Biochemist: The target is the ribosomal-processing cysteine protease Prp from an unclassified Dehalobacter, and the binder is a nanobody, each numbered sequentially along its chain.
Target sequence: MIKVSVSNNGFSVHGHANFKPYGEDIVCSAVSAITQSIANGLYKFCDASYASHEGLLAVYVSNPDDCCKALLFSLRYGLQQIQKEFPEYLSLTEVWDCA
Starting nanobody: QVQLVESGGGLVQAGGSLRLSCAASGNISSLYVTGWYRQTPGSQRELVATILSGDRIFAGNTNYVDSVKGRFTISGDNAKNTVYLQMSSLKPEDTAVYYCNLLDFQKEPPANDSYWGQGTQVTVSS

The predicted pose of the binder on its target:
Amino acid sequence: MIKVSVSNNGFSVHGHANFKPYGEDIVCSAVSAITQSIANGLYKFCDASYASHEGLLAVYVSNPDDCCKALLFSLRYGLQQIQKEFPEYLSLTEVWDCA
Amino acid sequence: QVQLVESGGGLVQAGGSLRLSCAASGNISSLYVTGWYRQTPGSQRELVATILSGDRIFAGNTNYVDSVKGRFTISGDNAKNTVYLQMSSLKPEDTAVYYCNLLDFQKEPPANDSYWGQGTQVTVSS
Repeated sequence: MIKVSVSNNGFSVHGHANFKPYGEDIVCSAVSAITQSIANGLYKFCDASYASHEGLLAVYVSNPDDCCKALLFSLRYGLQQIQKEFPEYLSLTEVWDCA
Repeated sequence: QVQLVESGGGLVQAGGSLRLSCAASGNISSLYVTGWYRQTPGSQRELVATILSGDRIFAGNTNYVDSVKGRFTISGDNAKNTVYLQMSSLKPEDTAVYYCNLLDFQKEPPANDSYWGQGTQVTVSS
């Protein structure tokens, strides 16, 4: 199961599987595509930093403005659609936007 | 350079508890990820738990592999640059060398700097 947390200050993705059943491969690809797209937007338009290691991606946004929050909100919406379709493969947690 | 020192391992009976510590020193960035990994001989290291640590902490900052969820707790003391793994309800299959890993946040790719401790042995007897 892939676990994603999203807030106004960034997001994290855990549980990258190296070998997966067919259904997990589709979900892993969809999550990777949307999280990488949003991460690239955050890198370009926000004061963002990242940490990446096997099985983990974390992106932190310092002092997010409305543009940064809109990117993270869009990430949340996209992940909610994936979770609705594949609830056994994706866990989505919304977290508070305060420190 | 960052140095990591694990401690707290040892021999314990099944159902018992241990608390592992990972103390970090050196030039640590303001935001980082600390992870506990474990390894048995002949296997690859397995991620056990992670915590996002540093000057800024956001909710959802901890994660666990399913096999330890509800039994292990990762926590941090940012003032001491120390991360703890509280292990409860230990099983013989938890027997492994436990490694601490620190991964700094960076603003530019390439790969993040990653640092490893020497490891601490945990042995759970039946």
Every structure and every binding outcome we discuss here is computed by a structure prediction model; no assay has measured any of it. Say we engineered p.Leu52Ile/p.Arg56Tyr into the binder's CDR2. Gain, loss, or no real change in binding?

Structural biologist: A gain is predicted, so both mutations enter the working design. The starting nanobody has no confidently predicted pose, which leaves no reliable old contacts to compare. In the new pose, the binder's Ile52 rests against the target's His14. Tyr56 hydrogen-bonds through its side chain to the backbone of the target's Phe11 and Val59, and packs against Val59 and Tyr60. Tyrosine probably suits this spot by pairing an aromatic ring with a polar hydroxyl, but the two mutations arrive together, so neither can claim the credit.

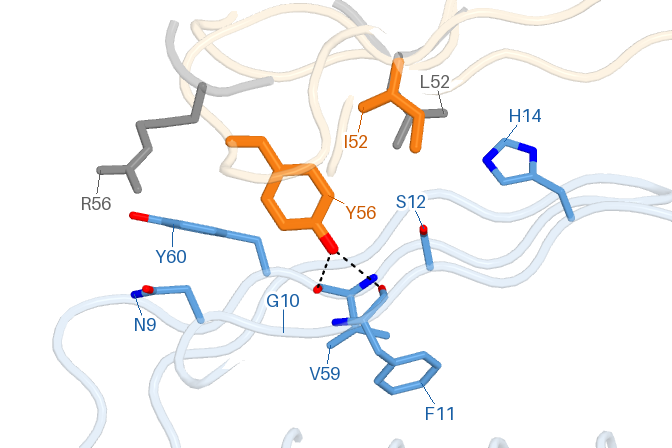
p.Leu52Ile/p.Arg56Tyr, with the old binder laid onto the new pose: old side chains gray, new ones orange, and target residues, including Phe11, His14, Val59 and Tyr60, blue. Each close-up shows one of several predicted models, with close polar atoms joined by dashes; the text goes by what most predictions agree on, which may be fewer bonds.

Biochemist: Next, CDR3. Would p.Phe105Ile disrupt binding to the target?

Structural biologist: Yes, severely, according to the prediction, and the working design keeps Phe105. That phenylalanine lies among the target's Ser49, Tyr50, Ala51, Ala58 and Tyr60. With isoleucine there, the model no longer finds a confident pose. Isoleucine is also greasy, but it is smaller and has no aromatic ring, so it probably fills this site poorly.

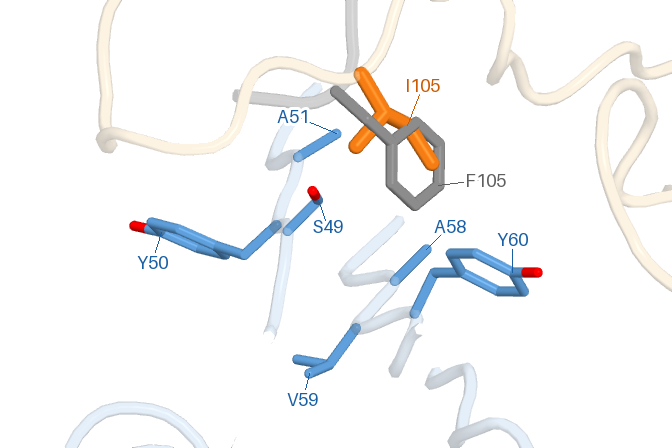
p.Phe105Ile in close-up, with the target's Ser49, Tyr50, Ala51, Ala58, Val59 and Tyr60.

Biochemist: One residue along, what's the binding verdict on p.Gln106Leu?

Structural biologist: Unfavorable: much weaker binding is predicted, and Gln106 stays. In the working design, Gln106 pairs backbone to backbone with the target's Tyr50 through a hydrogen bond, while its side chain lies against the same residue. The leucine version has no confident pose. Leucine is of similar size but cannot hydrogen-bond through its side chain, so lost polarity is a reasonable suspect.

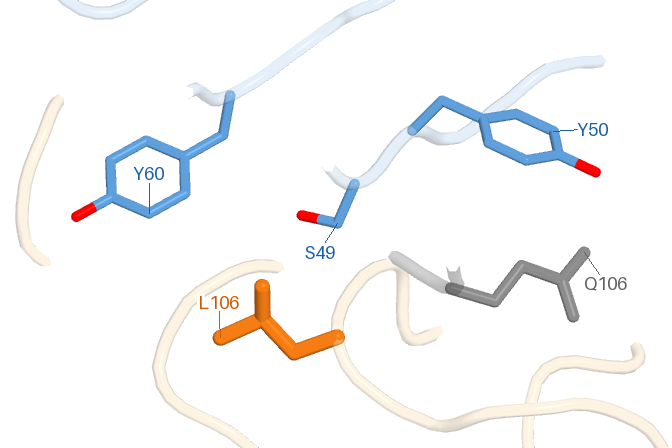
p.Gln106Leu, with the variant laid onto the earlier design's pose, near the target's Ser49, Tyr50 and Tyr60.

Biochemist: I'd welcome your opinion on whether p.Leu103Ile, also in CDR3, pushes the affinity of the binder up or down.

Structural biologist: Down, and by a large margin in the prediction, so Leu103 remains. It packs against the target's Ala51, Ser52 and His53, contacts that cannot be relied on once isoleucine replaces it, because the pose loses confidence. The two side chains have the same atoms and nearly the same greasiness. The difference is branching, which suggests that shape matters here.

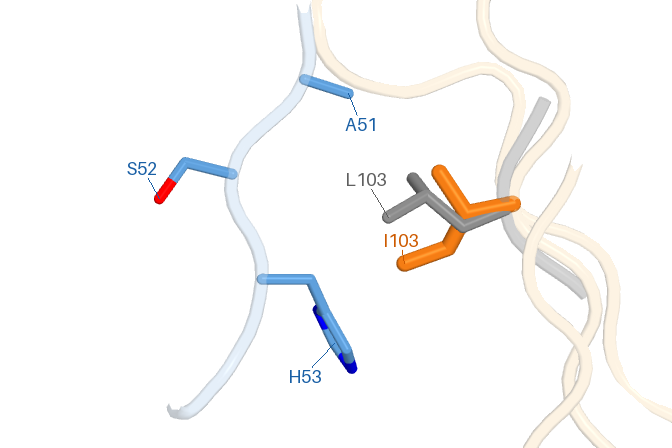
p.Leu103Ile in close-up, with the target's Ala51, Ser52 and His53.

Biochemist: Say we engineered p.Phe105Tyr/p.Glu108Tyr into CDR3. Gain, loss, or no real change?

Structural biologist: Loss, and the model makes it a large one; neither mutation is kept. Phe105 has the broad packing I described, whereas Glu108 only grazes the target's Tyr50. The double mutant has no confident pose. Tyrosine keeps the ring at 105 but adds a polar hydroxyl, which may be unwelcome in a largely apolar contact. Still, the design cannot tell us which mutation does the harm.

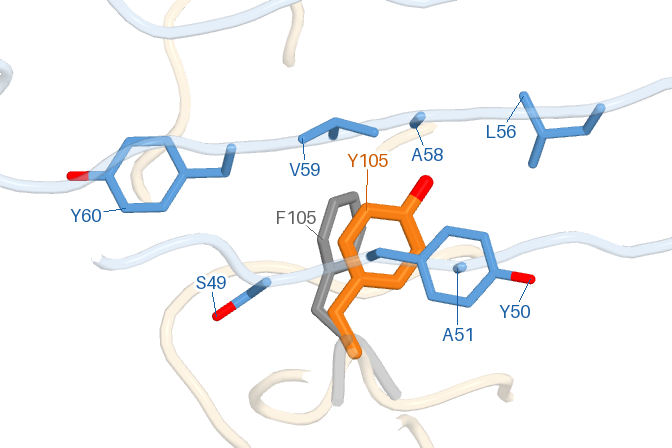
p.Phe105Tyr in close-up, with the target's Ser49, Tyr50, Ala51, Leu56, Ala58, Val59 and Tyr60.

Biochemist: Back to CDR2. Would p.Ile52Pro/p.Tyr56Phe disrupt binding?

Structural biologist: Yes, a severe loss is predicted, and the working design retains Ile52 and Tyr56. Before the change, Ile52 touches the target's His14, and Tyr56 has its side-chain hydrogen bonds to the backbone of Phe11 and Val59 plus packing on Val59 and Tyr60. Afterwards there is no dependable pose. Proline is rigid and may force the loop out of shape, though phenylalanine also gives up the hydroxyl, and the pair is never separated.

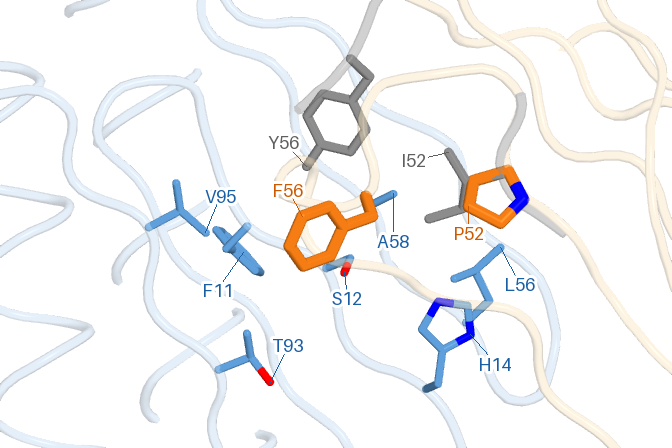
p.Ile52Pro/p.Tyr56Phe, with the variant laid onto the earlier design's pose, near the target's Phe11, Ser12, His14, Leu56 and Ala58.

Biochemist: What's the verdict on p.Asp55Asn/p.Glu108Pro, one mutation in CDR2 and one in CDR3?

Structural biologist: Favorable: stronger binding is predicted, and both mutations join the working design. Residue 55 has no steady contact with the target either before or after. At 108, glutamate's faint touch on the target's Tyr50 becomes proper packing by proline against Tyr43 and Tyr50. An apolar proline ring plausibly sits better beside two tyrosines than a charged side chain does, but the asparagine's share remains unknown.

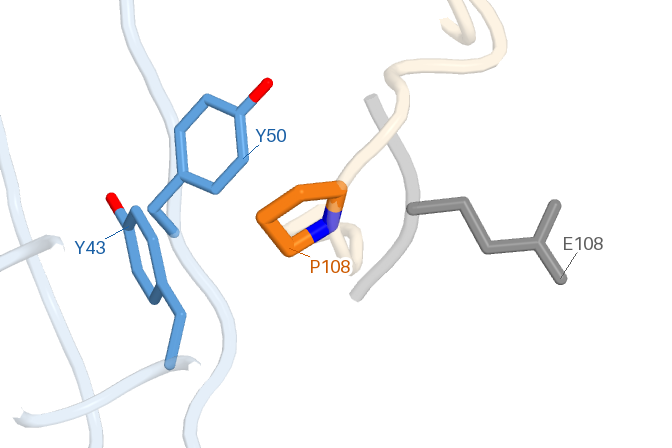
p.Glu108Pro in close-up, with the target's Tyr43 and Tyr50.

Biochemist: Does p.Leu31Ile/p.Ile52Lys, spanning CDR1 and CDR2, push the affinity up or down?

Structural biologist: Down, steeply, in the model's estimate; Leu31 and Ile52 both stay. Leu31 packs against the target's Tyr60, and Ile52 now has only light contact with Ser12 and Ala58. The double mutant yields no confident pose. Lysine brings a long, charged side chain to a spot occupied by a greasy one, which may be the larger insult, but this pair does not prove it.

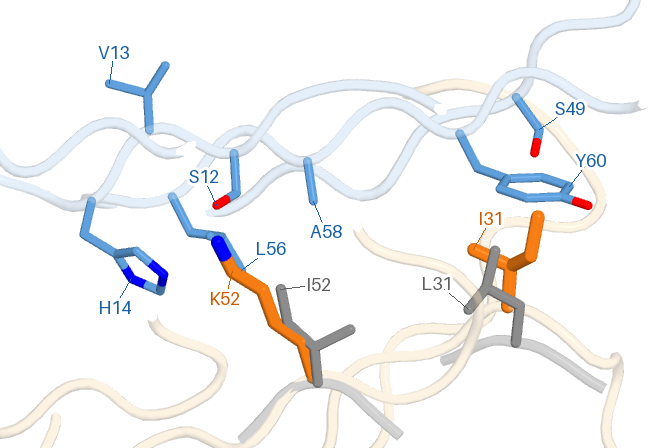
p.Leu31Ile/p.Ile52Lys, with the variant laid onto the earlier design's pose, near the target's Ser12, His14, Ala58 and Tyr60.

Biochemist: Say we engineered p.Gln106Ser into CDR3. Gain, loss, or no real change?

Structural biologist: A large loss, by prediction, so Gln106 holds its place. Its backbone hydrogen bond to the target's Tyr50 and its packing there are no longer confidently modelled. Serine is polar, as glutamine is, but much shorter. Leucine had the size without the polarity and also fared badly, so this position may need both reach and a polar end.

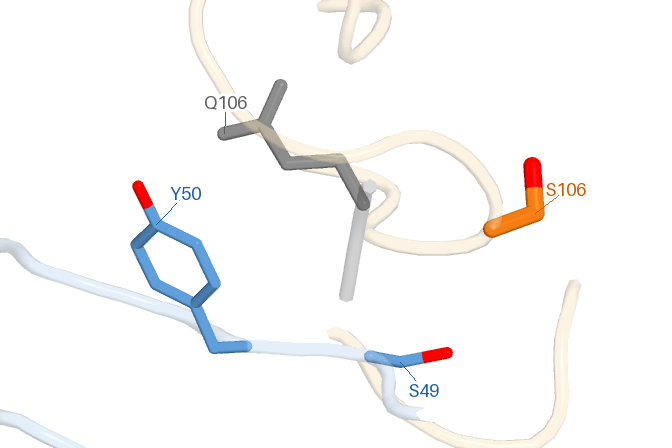
p.Gln106Ser in close-up, with the target's Ser49 and Tyr50.

Biochemist: Would p.Ile52Leu/p.Tyr56Arg disrupt binding?

Structural biologist: No, predicted binding looks about the same, and the working design goes on unchanged, with Ile52 and Tyr56. Leu52 touches the target's Ser12, His14 and Ala58 only lightly. Arg56 has no steady contact, so Tyr56's hydrogen bonds to the backbone of Phe11 and Val59 disappear, as does its packing on Tyr60. The binder's Ile57 also leaves the target's Val95. In return, the binder's Phe58 packs on Tyr60 and its Asn61 hydrogen-bonds to Ser12. Those gains may offset the losses.

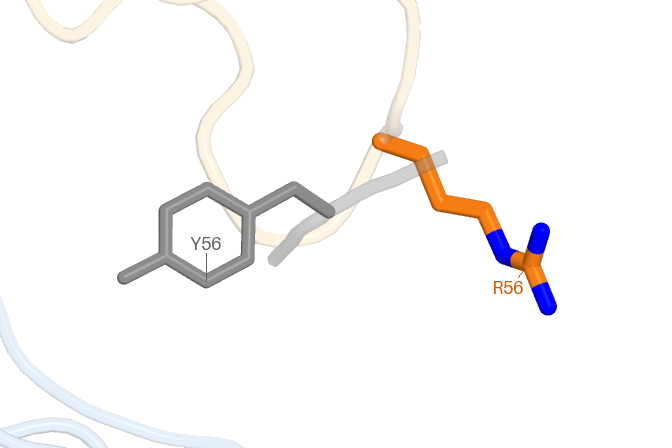
p.Tyr56Arg in close-up, with the old binder laid onto the new pose and no target residue close enough to be drawn.

Biochemist: What's the verdict on p.Ala111Tyr, late in CDR3?

Structural biologist: Unfavorable: far weaker binding is predicted, and Ala111 stays. The alanine makes no steady contact with the target, so lost contacts cannot explain the result. With tyrosine, the confident pose disappears. My guess is that so bulky a side chain disturbs the way CDR3 is arranged.

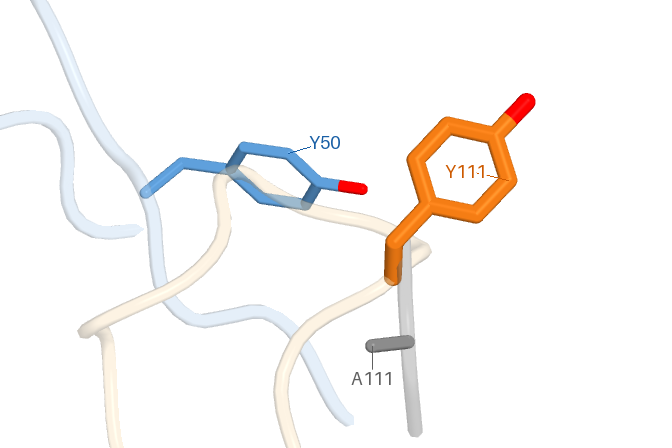
p.Ala111Tyr, with the variant laid onto the earlier design's pose, near the target's Tyr50.

Biochemist: Where does p.Leu31Gly/p.Phe58Ser, in CDR1 and CDR2, send the affinity?

Structural biologist: Sharply down, the model predicts, and the working design keeps both original residues. Leu31 packs on the target's Tyr60, while Phe58 spreads over Ser5, Val6, Ser7, Phe11 and Val95. Neither set of contacts survives in a confident pose. Both replacements are small and strip away greasy surface, a likely cause, though the two effects cannot be separated.

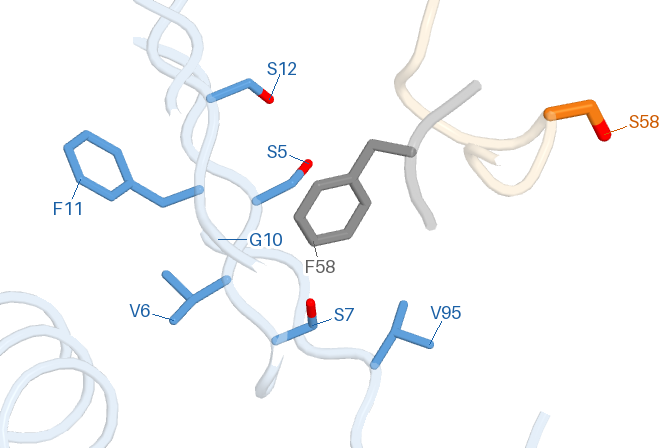
p.Phe58Ser, with the variant laid onto the earlier design's pose, near the target's Ser5, Val6, Ser7, Phe11 and Val95.

Biochemist: Say we engineered p.Phe105Leu into CDR3. Gain, loss, or no real change?

Structural biologist: Loss, and again the predicted drop is large; Phe105 is retained. It packs on the target's Ser49, Tyr50, Ala51, Ala58, Val59 and Tyr60, and the leucine version has no trustworthy pose. Like isoleucine, leucine is greasy but lacks the ring, so greasiness alone seems insufficient.

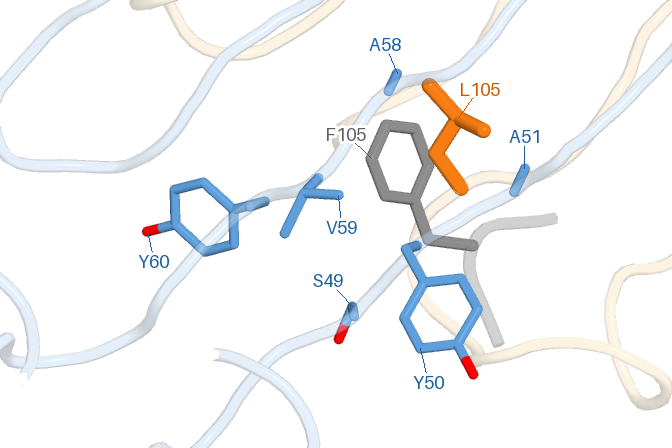
p.Phe105Leu in close-up, with the target's Ser49, Tyr50, Ala51, Ala58, Val59 and Tyr60.

Biochemist: Would p.Asp104Pro, its neighbor in CDR3, disrupt binding?

Structural biologist: No, it enhances predicted binding, and Pro104 enters the working design. Its direct contacts hardly explain this: aspartate and proline alike make only slight contact with the target's Tyr50 and Ala51. Elsewhere, the binder's Asn61 gains a hydrogen bond to Ser12. Proline's rigidity might help hold the loop ready, but that is only an inference.

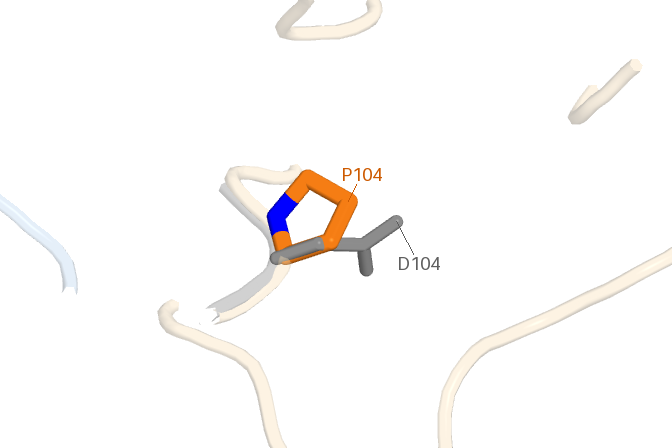
p.Asp104Pro in close-up, with no target residue close enough to be drawn.

Biochemist: What's the verdict on p.Gln106Trp/p.Pro108Val, both in CDR3?

Structural biologist: Unfavorable: weaker binding is predicted, though the pose survives. The working design keeps Gln106 and Pro108. Trp106 preserves both the backbone hydrogen bond to the target's Tyr50 and the packing on it. Val108 loses Tyr43 and merely brushes Tyr50, while the binder's Asn112 gains a hydrogen bond to the backbone of Ser52. The weaker packing at 108 may matter most, but tryptophan's part is not isolated.

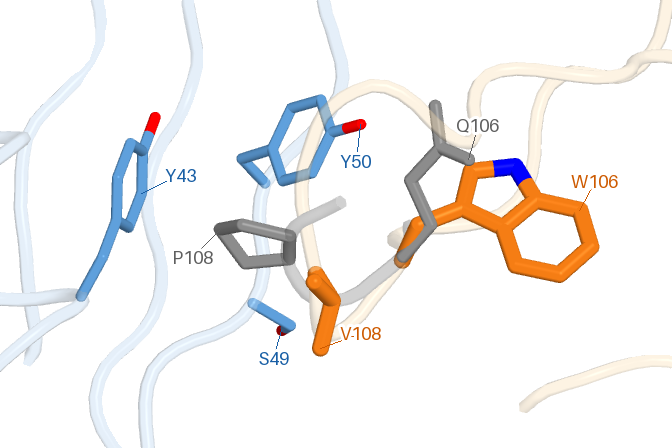
p.Gln106Trp/p.Pro108Val in close-up, with the target's Tyr43, Ser49 and Tyr50.

Biochemist: In CDR2, does p.Tyr56Arg/p.Ile57Tyr push the affinity up or down?

Structural biologist: Up, in the prediction, and both mutations are adopted. Tyr56 had been packing on the target's Tyr60; Arg56, the residue the starting nanobody had, makes no steady contact. Ile57 touched only Asn9, whereas Tyr57 packs on Asn9 and Tyr60. The binder's Phe58 gives up Phe11. An aromatic side chain at 57 may take over the role on Tyr60, although the mutations were tested only as a pair.

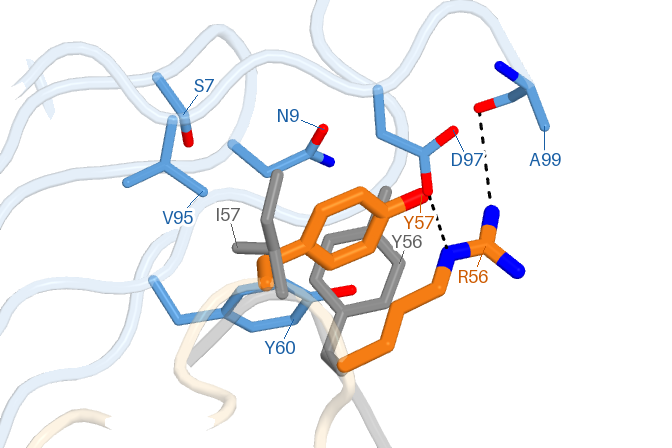
p.Tyr56Arg/p.Ile57Tyr in close-up, with the target's Ser7, Asn9, Tyr60, Val95, Asp97 and Ala99.

Biochemist: So which design finishes best overall?

Structural biologist: This last one, with a confident predicted interface and a large predicted improvement over the starting nanobody.
Final nanobody: QVQLVESGGGLVQAGGSLRLSCAASGNISSLYVTGWYRQTPGSQRELVATIISGNRYFAGNTNYVDSVKGRFTISGDNAKNTVYLQMSSLKPEDTAVYYCNLLPFQKPPPANDSYWGQGTQVTVSS

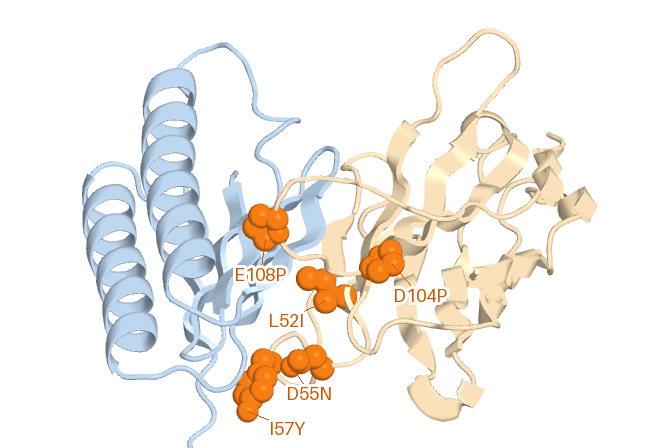
The whole final complex, with the target pale blue, the binder pale orange, and the side chains that differ from the start shown as orange spheres.

Biochemist: What, then, does this target want from a binder?

Structural biologist: Above all, the predictions favor a well-fitted CDR3 along the target's strand residues 49 to 53. Keep phenylalanine at 105: isoleucine and leucine each fail alone, and tyrosine fails alongside a second mutation. Keep leucine at 103, where even isoleucine is heavily penalized. At 106, glutamine is favored over leucine or serine; tryptophan holds the contacts but comes with a weaker pair. Proline looks useful at 104 and, less certainly, at 108, where it meets Tyr43 and Tyr50. Leave 111 small. Lys107 forms a salt bridge with the target's Asp47, so a positive charge makes sense there, though no mutation tests it.

Around the target's Tyr60, greasy or aromatic side chains are favored: Leu31, Tyr57 and Phe58 all pack there. The evidence for each comes from paired mutations. Position 56 tolerates arginine in two pairs, so its tyrosine contacts are not essential. At 52, isoleucine or leucine is acceptable, while proline and lysine appear only in failed pairs. Nearby, Asn61 and Asn63 offer polar contacts to Ser12, His14 and Lys3, and are worth keeping, though untested.